# Minibinder design against a Sphingomonas cupin domain-containing protein

Target, cupin domain-containing protein from Sphingomonas: MRIFGLMAACALATSASAQTDPTAFAKSAEVKAMVASMAHDIKPTEEMLYRPLLAQAPYTVAIEYWVKPKQAASHLKEAEFVTVLEGSGTLVSGGTLKNAHHWYDETDGGEIVGGTTRALKPGDTFFVPEGTPHWFGIDGGKLVMLTMHVPRPAH
Starting design, a 70-residue minibinder: MVKMSQLTSAEREELKMKVRYRARKLREELAELRSSGDNPEEIERKEKLLEKLKKMLENQNYAAYLDVEE

Predicted complex (target, then binder):
């Protein structure tokens, strides 16, 4: 498929400036272009697309482009930082997941009981701690979020 | 075949998320198949694929997803 073909090479090459500025950076125009590309690429069968924007392991800042809700979920091994870029929606978070299923490091499905409902609009920013139930509703055709999944710190 | 060492951080993360997405869809499909009581061969096939995806996540070997039949 297409991911293979661009030779994301394991090159040993270094540049003269490779160590002077390790900052990952994206211009606003690049962010907008990625969102437009995701709008073009999302298929009718998909609820959302995830696309990395800035990746410096173990950290990845990504764009999530949502057009339909997925099941509620909680993630035992990571938190999630989010700011809304475009569109509108609903966040239901907290409480407990009832009748959910556990698989590997995910708990999903069922329903959130005792959660808090919040409307989401561009500029809204939130942080979902590890193990916190959450669900996104989509209220105007799309909800586009800039996200970072934050790995659980070693204690 | 493509190896993890040939992938950028962005490519690795994208594949990881594709594995998680496919696994979620498989879990939803399995739940539906089990509730209908239909087709034990299809249930077994999907369970085997789901276990393969789990091992990719456990072993952080997301490049293996490129070899998964759609």
């Amino acid at each position: 498929m297409r991911i293979f073909g661009l030779m994301a090479a394991c090159a040993l090459a270094t540049s003269a400036s490779a160590q002077t500025d390790p900052t990952a950076f994206a211009k606003s125009a690049e962010v907008k272009a990625m969102v437009a590309s995701m709008a073009h690429d999302i298929k009718p069968t998909e609820e959302m697309l995830y696309r990395p924007l800035l990746a410096q392991a173990p950290y990845t800042v990504a764009i999530e482009y949502w057009v339909k809700p997925k099941q509620a979920a909680s993630h035992l091994k990571e938190a999630e930082f989010v700011t809304v870029l475009e569109g509108s929606g609903t966040l239901v978070s907290g409480g407990t997941l009832k009748n959910a299923h556990h698989w590997y490091d995910e708990t999903d499905g069922g329903e959130i009981v005792g959660g808090t409902t919040r409307a989401l609009k561009p500029g809204d920013t939130f942080f979902v701690p590890e193990g916190t139930p959450h669900w996104f509703g989509i209220d105007g055709g799309k909800l586009v979020m800039l996200t970072m999944h934050v790995p659980r710190p070693a204690h | 075949m493509v190896k993890m060492s040939q992938l950028t951080s962005a490519e690795r993360e994208e594949l990881k998320m594709k594995v998680r997405y496919r696994a979620r869809k498989l879990r939803e499909e399995l739940a539906e198949l089990r509730s209908s009581g239909d087709n034990p061969e299809e249930i077994e096939r999907k369970e085997k694929l789901l276990e393969k995806l789990k091992k990719m996540l456990e072993n952080q070997n997301y490049a293996a997803y490129l070899d998964v039949e759609e």

Every structure here was predicted, and every binding call was computed from those predicted interfaces; nothing was measured.

## R20A + R27K

Both mutations fell on the binder's first helix. R20 formed salt bridges with D105 and E106 of the target, while R27 packed against target W103 and paired with target D108. Once R20A + R27K was made, the binder was predicted to grip the target far more loosely than the incumbent, which stayed in place. The model gave no reliable placement for either new residue, so the new contacts could not be read. Alanine has no charge to offer the target's acids, which probably hurt, but the share due to R27K is unknown.

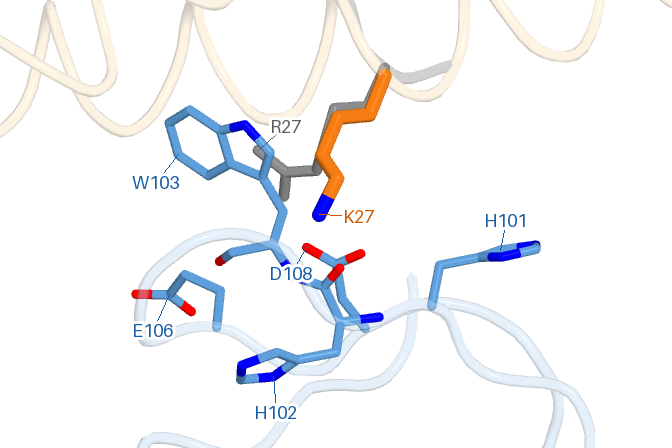
Binder mutation R27K laid onto the earlier design's pose, with the old side chain in gray, the new one in orange and target residues H101, H102, W103, E106 and D108 in blue. Dashes in these pictures mark polar contacts in a single prediction; only those that persist from model to model count as bonds in the text.

## A10W + R24Q

A10, early in helix 1, rested on target P52. R24, further along the same helix, paired with target E47 but also lay against target K70, a like charge. With A10W + R24Q, predicted binding worsened, and the incumbent was kept. W10 left P52 for target A11 and A55, and Q24 hydrogen-bonded to K70. A likely reason is that tryptophan was too bulky for a spot that had held a small alanine, though R24Q may have contributed.

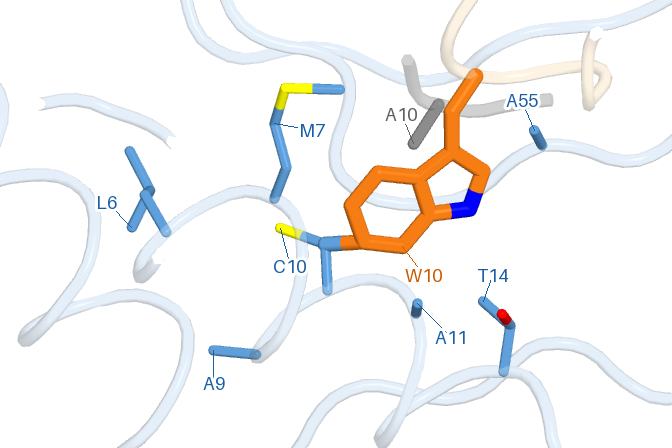
Binder mutation A10W beside target residues L6, M7, A9, C10, A11, T14 and A55.

## E14A + Y21Q

E14 packed on target P52 from helix 1. Y21, two turns further along, hydrogen-bonded to target E47. The E14A + Y21Q variant was predicted to be an equivalent binder, so the incumbent was not replaced. A14 still met P52, while Q21 made only slight contact with target M48, Y50 and K70. R24 swung away from E47 and K70 to form salt bridges with target E106 and D108, and these new charge pairs may have offset what the tyrosine had supplied.

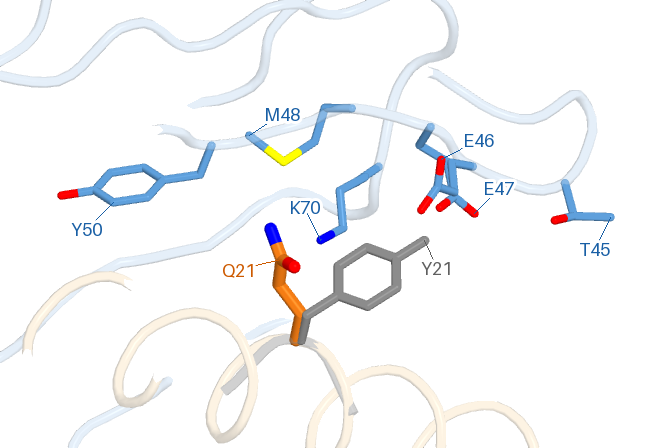
Binder mutation Y21Q beside target residues T45, E46, E47, M48, Y50 and K70.

## M1G + R24S

M1, at the binder's loose N-terminus, had no steady contact with the target. R24 again brought its salt bridge to target E47 and its crowding against K70. With M1G + R24S applied, binding was predicted to stay flat, and the incumbent remained. G1 also touched nothing steadily, while S24 hydrogen-bonded to target Q71. Serine gave up an attraction to E47 and a repulsion from K70 together, and the two may have roughly cancelled.

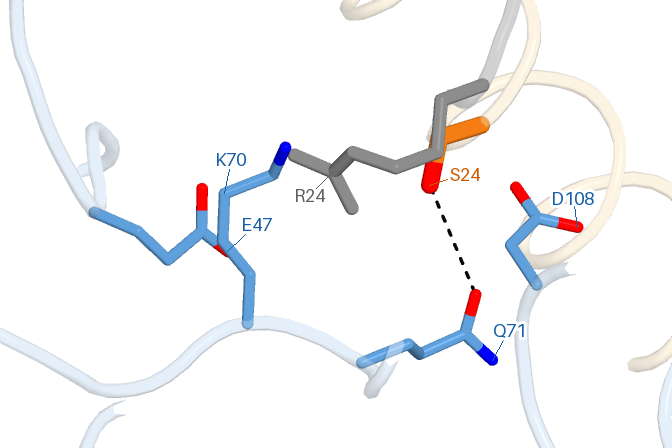
Binder mutation R24S beside target residues E47, K70, Q71 and D108.

## L7F + R20N

L7 sat in the loop before helix 1, without steady target contact. R20 held its salt bridges to target D105 and E106. Judged against the incumbent, the L7F + R20N variant's predicted hold on the target was much looser, and it was dropped. The pose shifted, and neither F7 nor N20 settled against the target. Asparagine is neutral and cannot replace arginine's salt bridges, a plausible cause, although L7F was not tested apart from it.

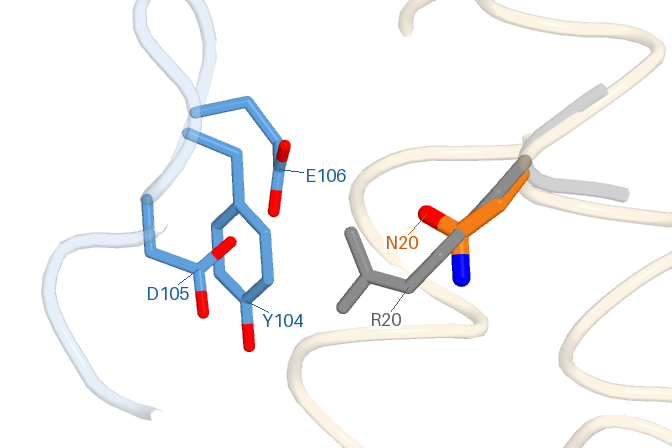
Binder mutation R20N beside target residues Y104, D105 and E106.

## S9Q + K54R

S9, near the start of helix 1, touched only target A55. K54, on helix 2, lay against target W103 and Y104. Carrying S9Q + K54R, the modelled complex appeared more stable than the incumbent, and this design became the new incumbent. Q9 reached A55, A57 and P58 and hydrogen-bonded to T60 and to the backbone of P58. R54 kept K54's two aromatic partners, and the backbone of E58 gained a hydrogen bond to Y104. Glutamine's longer polar side chain probably helped, but the gain belongs to the pair.

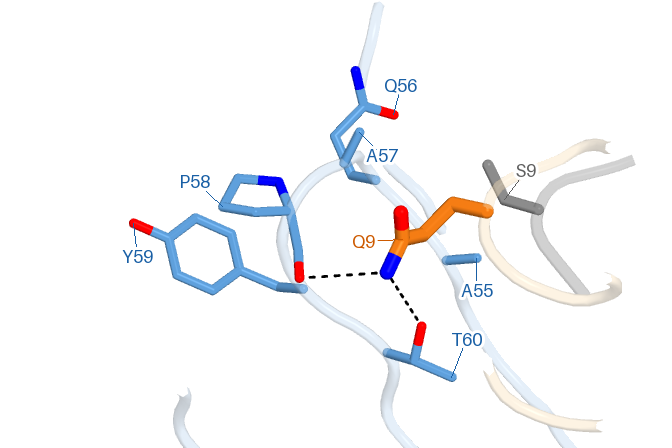
Binder mutation S9Q beside target residues A55, Q56, A57, P58, Y59 and T60.

## E13I + R24M

In the new incumbent, E13 packed on target Y50 and T60 with a like charge, target E78, close by. R24 lay against K70, also a like charge. Once E13I + R24M was made, the binder was predicted to grip the target more loosely than the incumbent, which was retained. I13 touched Y50, P52, A55 and T60, and M24 still covered K70. Q9, however, lost its contacts with P58 and T60. That lost hydrogen bonding may have outweighed the extra greasy contact.

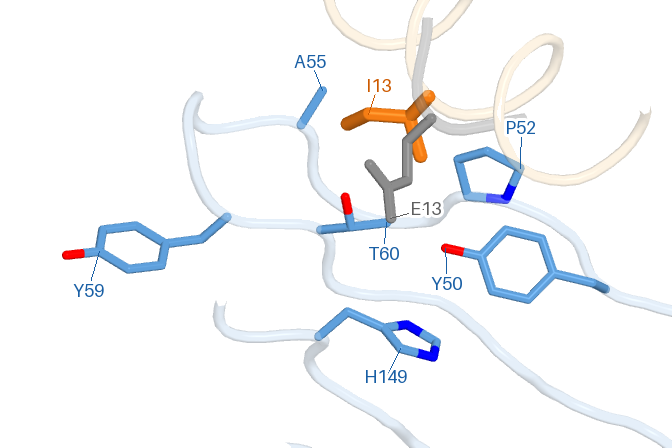
Binder mutation E13I beside target residues Y50, P52, A55, Y59, T60 and H149.

## Q9W + E14H

Q9 was now the residue bridging target A55, A57, P58 and T60, and E14 still packed on P52. With Q9W + E14H, predicted binding held, so the incumbent stayed. W9 covered A55, A57 and P58, and hydrogen-bonded to T60 and the backbone of Y59. H14 kept P52 and added a hydrogen bond to the backbone of Y50. Against that, E13 came off Y50 and K16 lost its salt bridge with target E78, so gains and losses may have balanced.

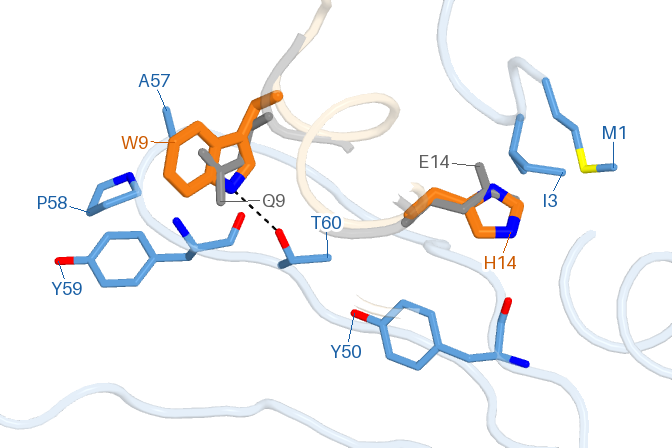
Binder mutations Q9W and E14H beside target residues M1, I3, Y50, A57, P58, Y59 and T60.

## Y21M + Q60K

Y21 hydrogen-bonded to target E47 and packed on target M48. Q60, in the loop after helix 2, had no steady contact. The Y21M + Q60K variant was predicted to be an equivalent binder, and the incumbent was kept. M21 held on to M48 but lost E47, K60 touched nothing steadily, and R24 gained a hydrogen bond to the backbone of Q71. Methionine, being greasy, could preserve the contact with M48, which may be why little changed.

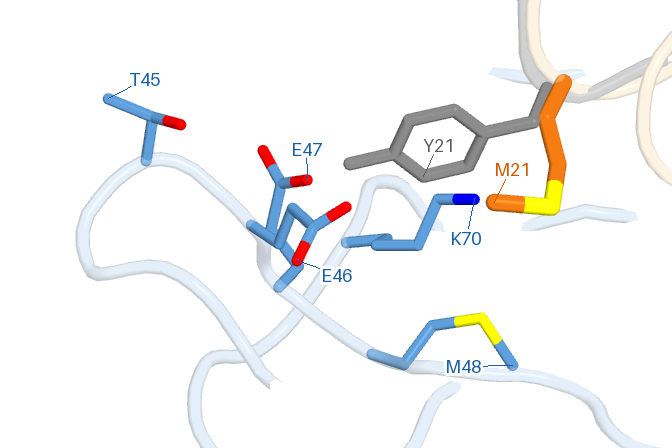
Binder mutation Y21M beside target residues T45, E46, E47, M48 and K70.

## K16R + L26T + L53F + Q60K

K16, on helix 1, formed a salt bridge with target E78. L26 on helix 1, L53 on helix 2 and Q60 in the loop beyond it all lacked steady target contact. With these four mutations applied, binding was predicted to go up, and the design became the incumbent. R16 kept the salt bridge, F53 just grazed target W103, and T26 and K60 stayed free of the target. So few contacts changed that they do not explain the gain, and no single mutation can be credited.

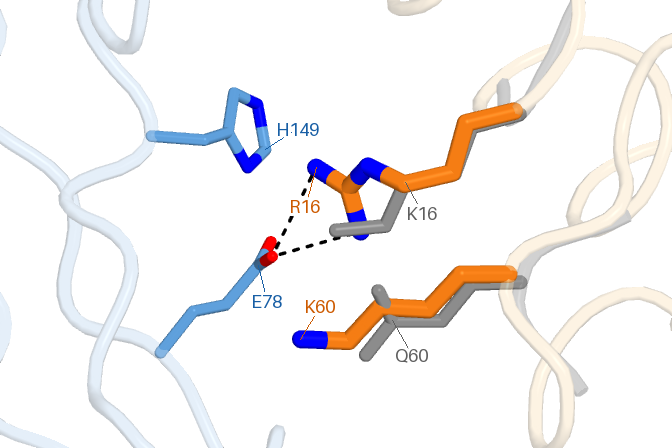
Binder mutations K16R and Q60K beside target residues E78 and H149.

## Q9V + A10L

Q9 supplied its contacts around target A55, A57, P58 and T60, and A10 rested on P52. Judged against the incumbent, the Q9V + A10L variant's predicted hold on the target was looser, and it was not carried forward. V9 touched only A55. L10 spread over P52, L54 and A55, and E13 gained P52 and a hydrogen bond to Y50. Valine's side chain cannot hydrogen-bond, so losing P58 and T60 is a reasonable explanation, with the larger residue at 10 a possible second cost.

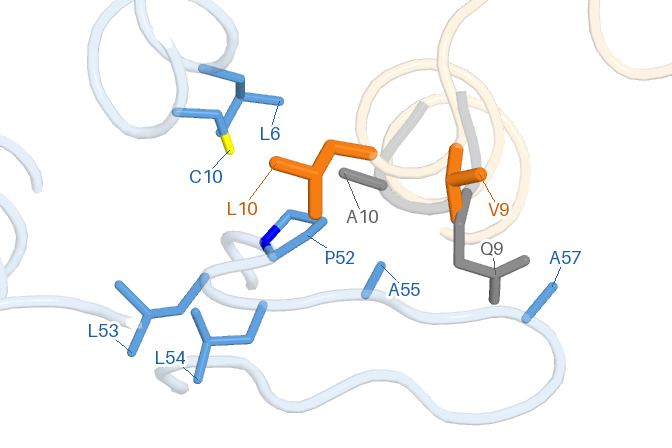
Binder mutations Q9V and A10L beside target residues L6, C10, P52, L53, L54, A55 and A57.

## R54I + E58K

On helix 2, R54 packed on target W103 and Y104, while E58 packed on Y104 and made a backbone hydrogen bond to it. Carrying R54I + E58K, the modelled complex appeared less stable than the incumbent, which stayed. I54 kept W103 but lost Y104. K58 still packed on Y104, with the backbone hydrogen bond passing to L57. L50 came off W103, while R27 gained target H101. Isoleucine is shorter than arginine and probably covered the aromatic pair less well.

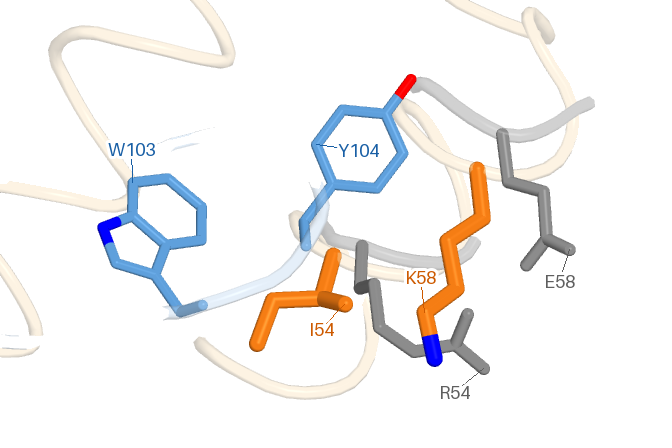
Binder mutations R54I and E58K beside target residues W103 and Y104.

## R20Q + Y21Q

R20 now hydrogen-bonded to target H75 and formed salt bridges with E78 and E106, while Y21 hydrogen-bonded to E47. Once R20Q + Y21Q was made, the binder was predicted to grip the target far more loosely than the incumbent, which was kept. Q20 only grazed E106, and Q21 only grazed M48 and Y50. K25 also lost its salt bridge with E47, despite new contacts from E13, R24 and F53. Neutral glutamine could not replace arginine's salt bridges, a likely cause.

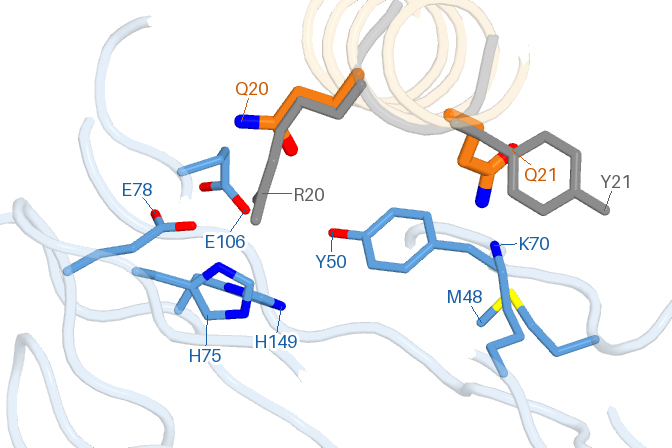
Binder mutations R20Q and Y21Q beside target residues M48, Y50, K70, H75, E78, E106 and H149.

## E14Q + R16K

E14 packed on target P52, and R16 held its salt bridge with target E78. With E14Q + R16K, predicted binding worsened, and the incumbent stayed. Yet Q14 still met P52 and K16 still paired with E78. The only other change was that R20 lost its hydrogen bond to H75, which may have mattered but hardly settles the question.

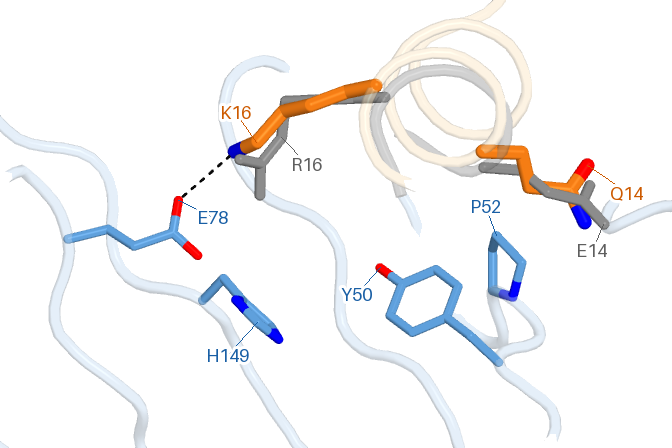
Binder mutations E14Q and R16K beside target residues Y50, P52, E78 and H149.

## K25F + L57V

K25, on helix 1, formed a salt bridge with target E47. L57, on helix 2, packed on target W103 and Y104. The K25F + L57V variant was predicted to be an equivalent binder, and the incumbent was kept. F25 packed on E47, M48 and W66, V57 kept both aromatics, and Y21 exchanged its hydrogen bond with E47 for one with E64. Aromatic contact with W66 may have made up for the lost charge pair.

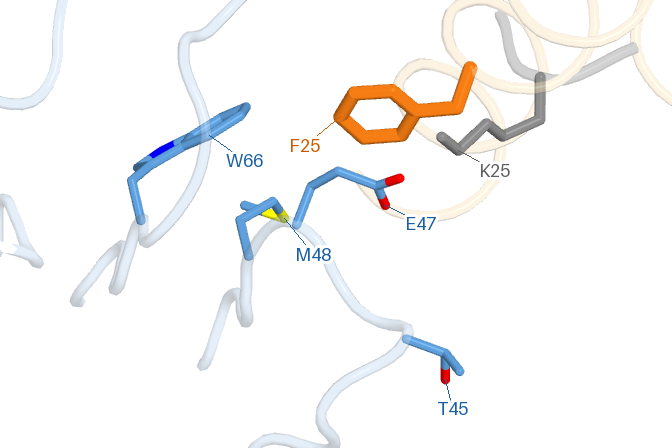
Binder mutation K25F beside target residues T45, E47, M48 and W66.

## Y21R + L57V

Y21 hydrogen-bonded to target E47, and L57 covered W103 and Y104. With Y21R + L57V applied, binding was predicted to go down, and the incumbent remained. R21 packed on M48, and V57 kept only Y104. Nearby charges reshuffled: R20 lost H75 and E78 but gained D105, R24 gained D108, and K25 lost E47. The added positive charge may have disturbed those pairs, though V57's reduced contact could also have counted.

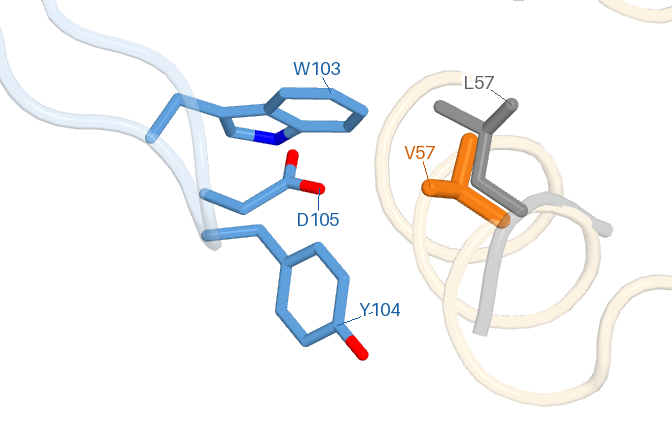
Binder mutation L57V beside target residues W103, Y104 and D105.

## E14L + R16K + A23S + R27Q

All four sat on helix 1. E14 touched target P52, R16 paired with E78, A23 packed on W103, and R27 packed on W103 while pairing with D108. Judged against the incumbent, this variant's predicted hold on the target was looser, and it was set aside. L14, K16 and S23 kept their predecessors' partners, but Q27 had only a hydrogen bond to H101. R20 also lost H75, and R54 lost Y104. Neutral glutamine cannot form the salt bridge with D108, a probable but unisolated cost.

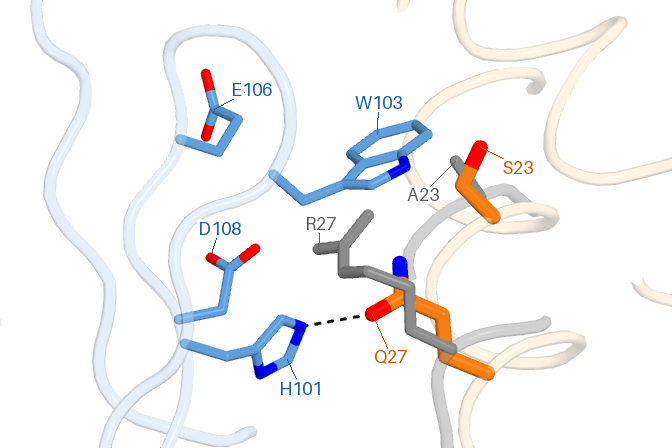
Binder mutations R27Q and A23S beside target residues H101, W103, E106 and D108.

## R24S + D38K

In this incumbent, R24 packed on target K70, a like charge, without a salt bridge to E47. D38, in the loop between the helices, had no steady contact. Carrying R24S + D38K, the modelled complex appeared more stable than the incumbent, and this design replaced it. S24 hydrogen-bonded to K70, Y21 now packed on M48 and K70, and K38 still touched nothing steadily. Relief of the repulsion at K70 is a likely reason, although D38K's share is unknown.

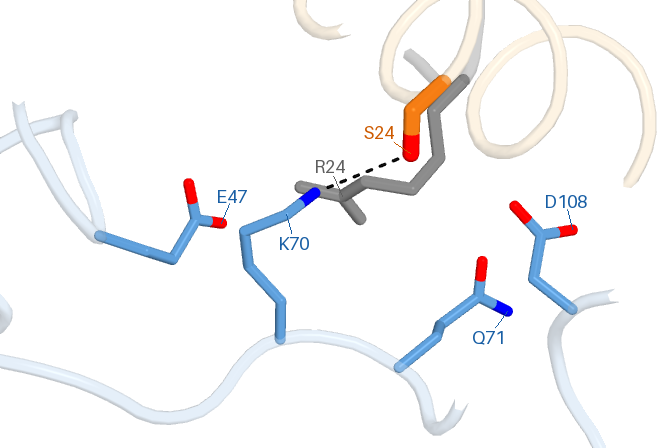
Binder mutation R24S beside target residues E47, K70, Q71 and D108.

## Final design

The last design was the overall best, predicted to bind far more strongly than the start. It carried S9Q, K16R, R24S, L26T, D38K, L53F, K54R and Q60K.

Final design: MVKMSQLTQAEREELRMKVRYRASKTREELAELRSSGKNPEEIERKEKLLEKFRKMLENKNYAAYLDVEE

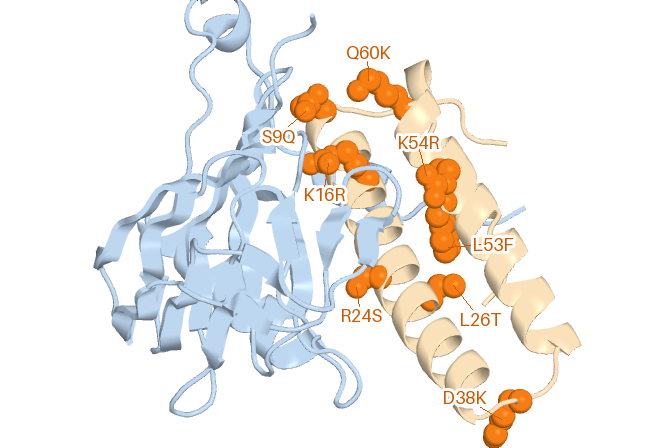
The whole final complex, with the target in pale blue, the binder in pale orange and the side chains that differ from the start as orange spheres.

## What this target wants from a binder

The predictions favor arginine at position 20 above all, facing target H75, E78 and E106. Alanine, asparagine and glutamine there each came with a large predicted loss, always beside another mutation. Positive charge also suits position 16, opposite E78, and position 27, where arginine meets both W103 and D108. Both variants that changed R27 lost ground, but never on their own.

Position 9 favors a side chain that reaches A57 and P58 and can hydrogen-bond: glutamine came with a gain, tryptophan held level and valine accompanied a loss. Position 10 is best kept small, since tryptophan and leucine both appeared in weaker designs.

On helix 2, L50, F53, R54 and L57 cover W103 and Y104. Long or greasy side chains suit this patch, and arginine at 54 looks safer than isoleucine.

Near K70, position 24 does not need a positive charge; serine was neutral in one setting and part of a gain in another. Position 21 tolerated methionine, but arginine came with a loss. Position 25 accepted either lysine or phenylalanine.

The main things to avoid are neutral replacements for R20, bulk at position 10 and loss of hydrogen bonding at position 9.